# Designing a Minibinder for a Transcriptional Regulator

Our target is a transcriptional regulator, with this sequence: MTLSVSAWLQHKIDEYTFSVRDITVDFYLAQARLDRADCSLQQLRQFNDTCLDMAEVCQLNGDDQSYLHAMGKLHHRLVQEMGNSDRDRLFRIQAYQLARLSLTRLCHQLAMIGEWDKATALQSEFMRHAGWIF

We start from this binder: AERVKKILESILEAAKNAFFALFKFKRTLKESIEYVEENAKSEEDEEILEILKEILRKVEEAREKVAQ

Structure prediction before any mutation:
């Protein structure tokens, strides 16, 4: 039952390829749906959940850089959508609520790594965007 | 050893602009390095270990570019 190093490694490569393909497809499809003008509220929430799942995997493995990158991309896309005049009001309100939640997670993580000035700047920027749009 | 290097370089090229693929690849590489360090028995196995370490460095470089 003992595998050679090469055989064991090929198995790990196959596991990686399968895992990344599934997660990447899910994210790509969720993003593609959000890119459409007819994106539903359910699809917006699904995009948010997919991004949260990816970010939380990074966080559980101690990869703060990847976590911040994932949460940052989610937050900025949600801010774009809350101000997207092509979306109806309920959609924009949902995007605002999700953006607030992502902001809280970003600021918490930034504070944990000592980047208080970046956390403050994100909060201020969000308040300006929200005040202007609503 | 050369086949392994070609496979890993292909994966890196496919992953280099995708933060989550790079994150997962880094984890696969680290687990693989640990396994090979514990189980290497041949000169080819040691070559594989050095390839894994080289690719891991390139993954970290790609992750920095994505973070920008």
């Amino acid at each position: 039952m003992t595998l050679s190093v090469s055989a064991w490694l090929q198995h790990k490569i196959d596991e990686y390829t399968f895992s990344v393909r599934d997660i990447t497809v899910d994210f790509y499809l969720a993003q593609a749906r959000l890119d459409r003008a007819d994106c539903s509220l359910q699809q917006l929430r699904q995009f948010n959940d997919t991004c949260l799942d990816m970010a939380e995997v990074c966080q559980l493995n101690g990869d703060d850089q990847s976590y911040l990158h994932a949460m940052g991309k989610l937050h900025h896309r949600l801010v774009q959508e809350m101000g997207n005049s092509d979306r109806d009001r309920l959609f924009r309100i949902q995007a605002y609520q999700l953006a607030r939640l992502s902001l809280t997670r970003l600021c918490h993580q930034l504070a944990m790594i000592g980047e208080w000035d970046k956390a403050t700047a994100l909060q201020s920027e969000f308040m300006r965007h929200a005040g202007w749009i609503f | 050893a050369e086949r392994v290097k070609k496979i890993l370089e292909s994966i890196l090229e496919a992953a280099k602009n995708a933060f989550f693929a790079l994150f997962k690849f880094k984890r696969t590489l680290k687990e693989s390095i640990e396994y090979v360090e514990e189980n290497a028995k041949s000169e080819e196995d040691e070559e594989i270990l050095e390839i894994l370490k080289e690719i891991l460095r390139k993954v970290e470089e790609a992750r920095e570019k994505v973070a920008q």

Every structure and every effect on binding here is a computational prediction, not a measurement.

## The binder's third helix

Round 1 is I48T, at a binder isoleucine that rests against the target's Val5. Introduced into the binder, it leaves predicted affinity about the same. The threonine only grazes target Leu9, while binder Tyr35 picks up contacts with target Leu3 and Val5, perhaps compensating. We keep the starting design.

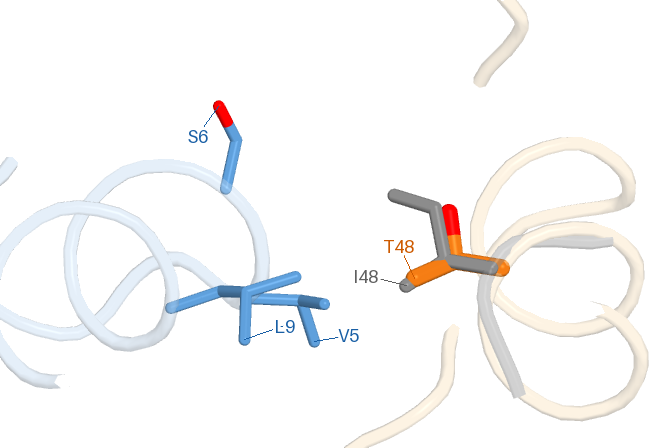
I48T, with the old side chain gray, the new one orange, and target Val5, Ser6 and Leu9 blue. Here and below, any dashes link polar atoms that lie close in one sampled model; the description keeps to bonds found in a majority of the models.

Round 2 is A67L, near the helix's end, where alanine scarcely reaches the target's His69. After this substitution, the binder shows a large predicted gain in affinity. Leucine settles against His69, taking over from binder Val66, and its longer side chain probably covers the ring better. This becomes the running best.

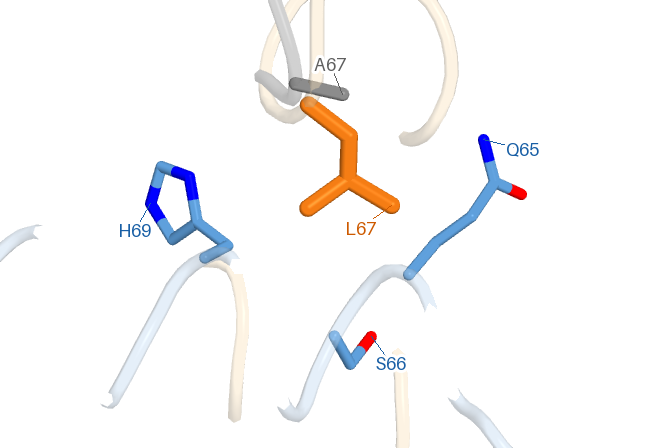
A67L beside target Gln65, Ser66 and His69.

## Along the target's first helix

Round 3 combines I7V, E31R, Y35E and L52Y. The original residues meet, respectively, the target's Ile13, Lys12 through a salt bridge, Val5 and Trp8, and Leu9. With these included, the binder is expected to fall far short of the running best. It cannot be placed reliably on the target. Arginine facing a lysine could be repulsive, but we cannot single out one culprit.

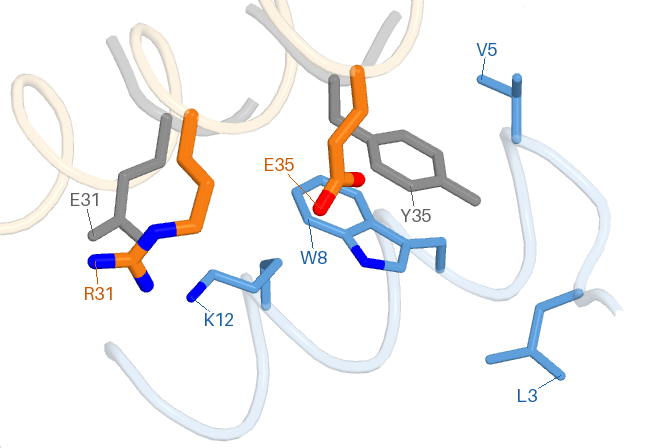
Y35E and E31R, laid onto the earlier design's pose, with target Leu3, Val5, Trp8 and Lys12.

Round 4 is D45I, at a third-helix aspartate lying against target Val5. It gives a computed affinity that is severely compromised. No dependable binding position emerges, so the contacts cannot tell us why, and the aspartate stays.

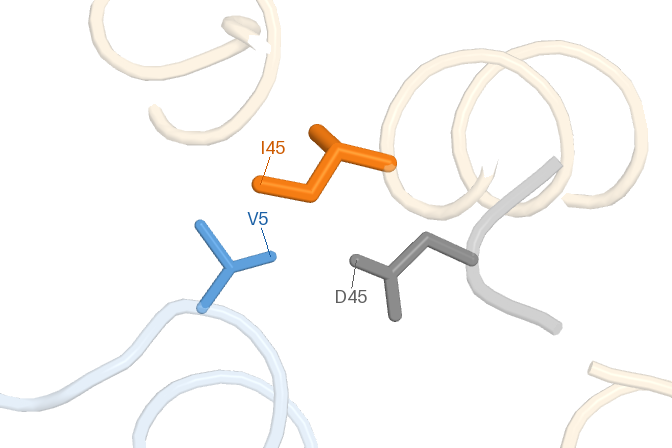
D45I beside target Val5.

## Around the target's Asp63

Round 5 brings F19W, A21M, K26R and R63H. In the binder's second helix, Phe19 touches target Met54, Ser66, His69 and Ala70, the Ala21 backbone hydrogen-bonds to target Tyr16, and Lys26 has no lasting partner. Binder Arg63 makes a salt bridge to target Asp63 and a hydrogen bond to Ser66. After these substitutions, we see a predicted loss in affinity, and we keep none.

Trp19 reaches target Cys58, Met21 adds target Val20 and Thr24, and the salt bridge passes to Arg26. Losing the arginine at 63 may outweigh those additions, though this round cannot separate them.

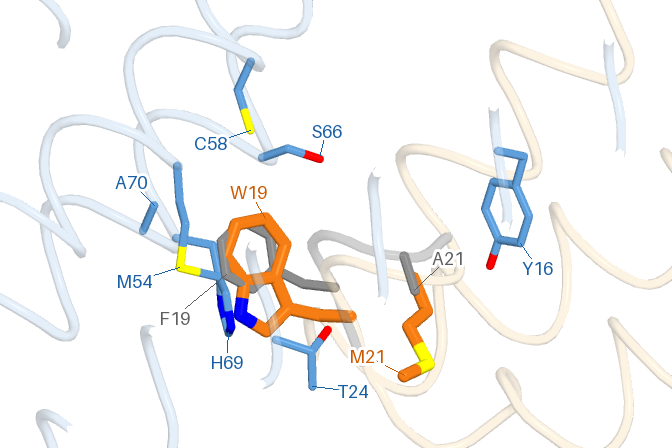
F19W and A21M among target Tyr16, Thr24, Met54, Cys58 and His69.

Round 6, R63K, changes only that arginine, the partner of target Asp63 and Ser66. As long as lysine is there, the binder is predicted to underperform the running best by a wide margin. Both interactions survive, so the contacts don't explain it. Perhaps arginine's broad, flat guanidinium group holds them with better geometry. We keep it.

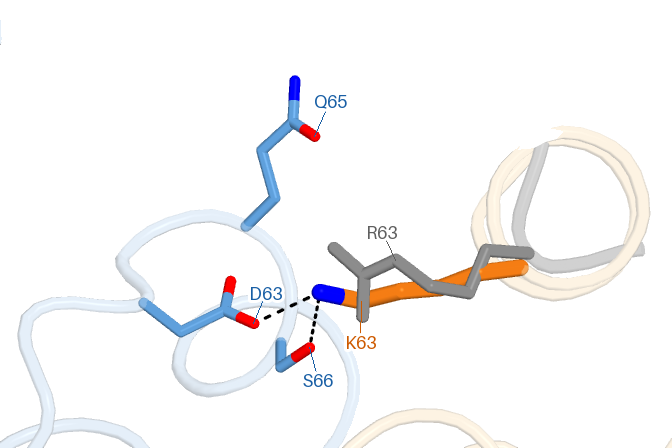
R63K with target Asp63, Gln65 and Ser66.

## Aromatic side chains of the binder's second helix

Round 7 is Y35N, replacing a tyrosine that leans on target Val5 and Trp8. Introduced into the binder, it sharply reduces modelled affinity. The complex no longer has a trustworthy arrangement. Presumably a small, polar asparagine cannot cover that hydrophobic patch as a ring does, and Tyr35 stays.

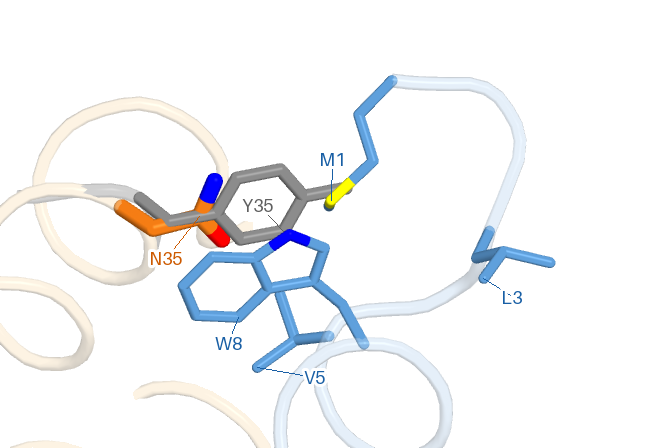
Y35N near target Met1, Leu3, Val5 and Trp8.

Round 8 is F23Y, at a ring nestled among target Val57, Cys58, Asn61 and Asp63. After the substitution, the binder shows a large predicted loss relative to the running best. Yet tyrosine keeps those neighbours and adds hydrogen bonds to Asn61 and the Val57 backbone. The contacts give no explanation, although stripping water from the hydroxyl may cost more than the bonds repay. We keep phenylalanine.

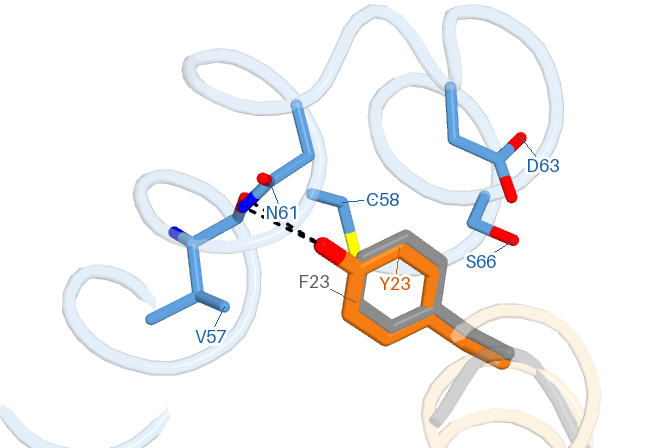
F23Y among target Val57, Cys58, Asn61 and Asp63.

## Hydrogen bonds to the target's Tyr16 and Ser66

Round 9 is A21P, at the alanine whose backbone bonds to target Tyr16. With proline included, the binder is expected to outbind the running best. The bond persists and the ring now meets target Val20, although binder Tyr35 slips off target Val5. Added hydrophobic contact, and possibly a stiffer backbone, could account for the gain. We carry Pro21 forward.

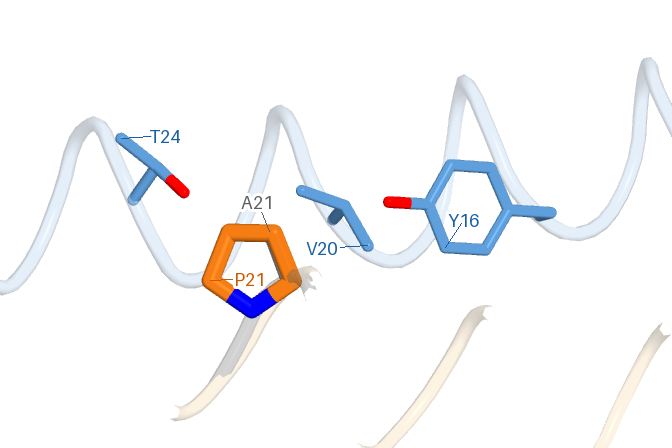
A21P with target Tyr16, Val20 and Thr24.

Round 10 tries R63H alone, again replacing the partner of target Asp63 and Ser66. It gives a predicted affinity that is badly compromised. Histidine holds Ser66 but loses the salt bridge, and binder Lys26 pairs with Asp63 instead. Since lysine also fares poorly at 63, this position seems to need arginine's shape as well as its charge. Arg63 stays.

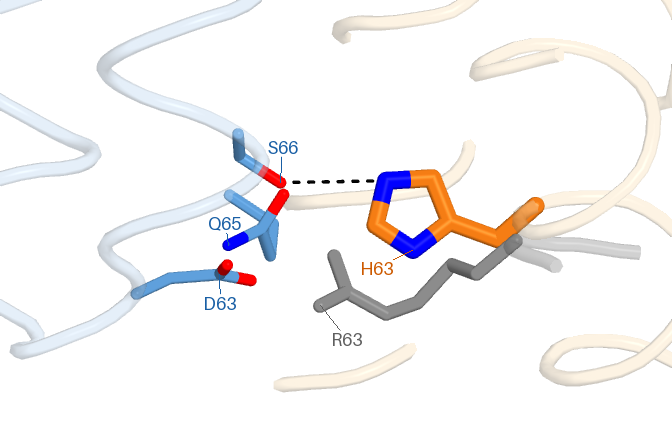
R63H with target Asp63, Gln65 and Ser66.

## Across the central face

Round 11 combines F19W, K24L, V36A and N39H, all in the second helix. Phe19 currently touches target Met54, His69 and Ala70. Lys24 lies along target Tyr16 and Val20 and hydrogen-bonds to Ser19. Val36 contacts target Val5, which Asn39 only brushes. After these substitutions, the binder shows a predicted gain in affinity, and becomes the running best.

Trp19 adds target Cys58 and Ser66, Leu24 trades the hydrogen bond for packing, Ala36 retains Val5, and His39 reaches target Thr2. Binder Tyr35 also engages target Leu3 and Val5, while some contacts elsewhere lapse. Broader hydrophobic coverage is a plausible reason, but no single substitution earns the credit. Remember that F19W is also part of the loss in round 5.

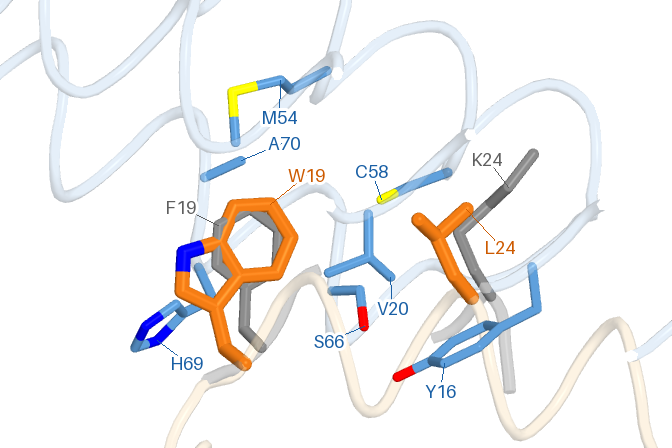
F19W and K24L with target Tyr16, Val20, Met54, Cys58 and His69.

Round 12 brings V4A, P21Q, E44D and L52M. Val4 skims target Leu9, Leu52 sits against it, Pro21 meets target Tyr16 and Val20, and Glu44 has no consistent contact. With this set, the binder is expected to track the running best closely. Gln21 keeps Val20 but loses the backbone bond, Met52 keeps Leu9, and binder Leu8 joins it there. Small effects may be cancelling, and we adopt none of these.

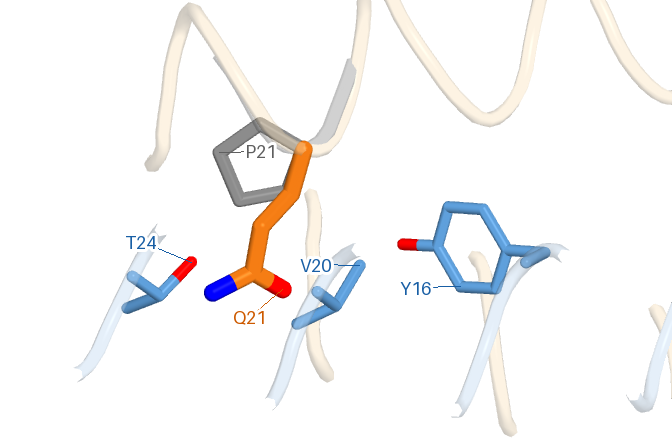
P21Q with target Tyr16, Val20 and Thr24.

## Around the target's Met54 and Val57

Round 13 is F20L, at a ring pressed against target Ile23 and Met54. Introduced into the binder, it lowers computed affinity. Leucine touches both, but binder Trp19 loses Met54 and binder Leu24 loses target Ser19. The larger phenylalanine may help seat its neighbours, and it stays.

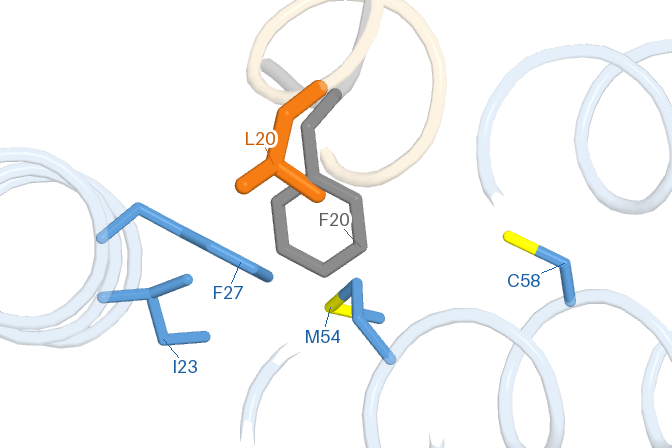
F20L among target Ile23, Phe27, Met54 and Cys58.

Round 14 repeats F23Y in the current binder, where the ring still touches target Val57, Cys58, Asn61 and Asp63. Afterward, we see a predicted loss in affinity, though less drastic than before. The same hydrogen bonds form, so in both backgrounds the site apparently prefers a ring without a hydroxyl. Phe23 remains.

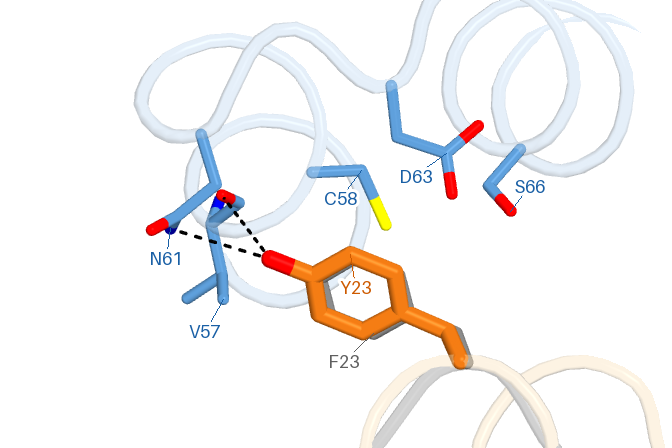
F23Y with target Val57, Cys58, Asn61, Asp63 and Ser66.

## Around the target's Ile13 and Tyr16

Round 15 combines L24F, F25M, S32V and D45L. Leu24 covers target Tyr16, Ser19 and Val20, and Phe25 shares Tyr16. Ser32 lightly touches target Trp8, Leu9 and Lys12, and Asp45 meets target Val5. As long as these substitutions are included, the binder is predicted to trail far behind the running best, so we drop them.

Each new side chain finds contacts, with Phe24 exchanging target Ser19 for Ile23. However, binder Thr28 leaves Tyr16, and binder Tyr35 loses its hydrogen bond to the target's Leu3 backbone. Extra bulk may shift the helix, or removing Asp45 may hurt as in round 4.

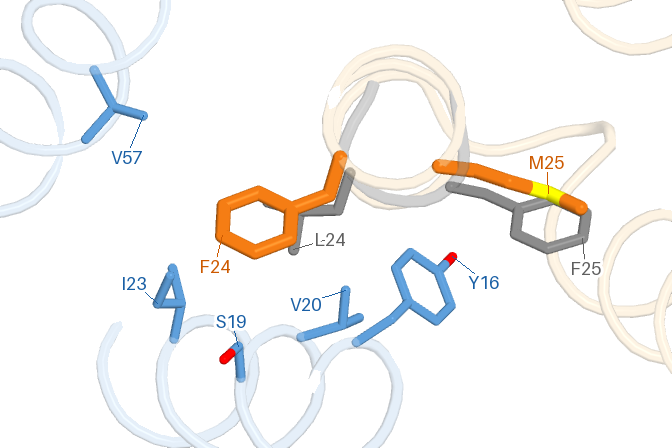
L24F and F25M with target Tyr16, Ser19, Val20, Ile23 and Val57.

Round 16 is I7L, in the binder's first helix, where isoleucine now only grazes target Ile13. It gives a predicted affinity that is essentially conserved. Leucine makes fuller contact with Ile13, which apparently adds little, and we keep Ile7.

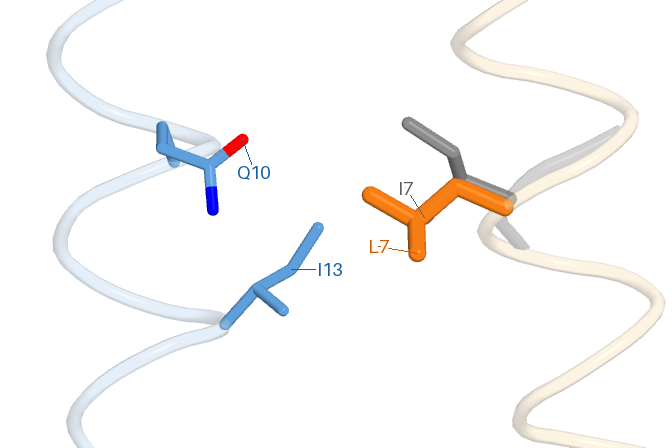
I7L beside target Gln10 and Ile13.

## The whole interface

Our best design comes from round 11 and is predicted to bind far better than the start. It carries F19W, A21P, K24L, V36A, N39H and A67L.

Here is its sequence: AERVKKILESILEAAKNAWFPLFLFKRTLKESIEYAEEHAKSEEDEEILEILKEILRKVEEAREKVLQ

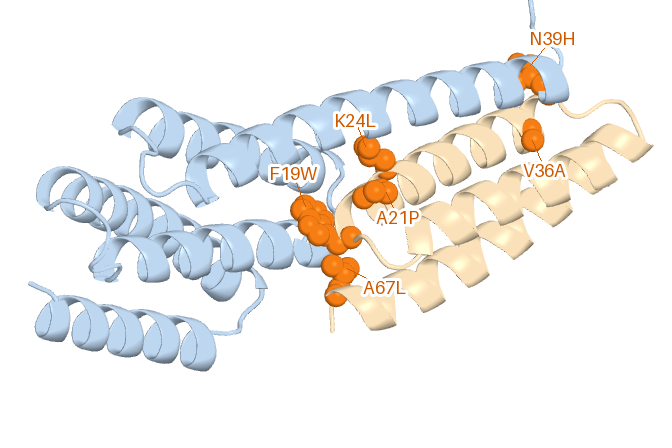
The final complex, with the target pale blue, the binder pale orange, and side chains that differ from the start as orange spheres.

So what does this target want? The predictions favor a largely hydrophobic face on the binder's second helix. Aromatic rings at 19, 20 and 23 cover the region around target Met54 and Cys58. Pro21, Leu24 and Phe25 gather around target Tyr16 and Val20, and Tyr35 covers target Val5 and Trp8. On the third helix, they favor aspartate at 45, arginine at 63 facing target Asp63 and Ser66, and leucine at 67 against target His69. Pro21 and Leu67 each bring a predicted gain individually, whereas Trp19, Leu24, Ala36 and His39 are supported only as a group.

Positions 7 and 48 tolerate leucine and threonine, respectively. The predictions argue against shrinking the rings at 20 or 35, adding a hydroxyl at 23, putting a branched hydrophobic residue at 45, or replacing Arg63 with lysine or histidine.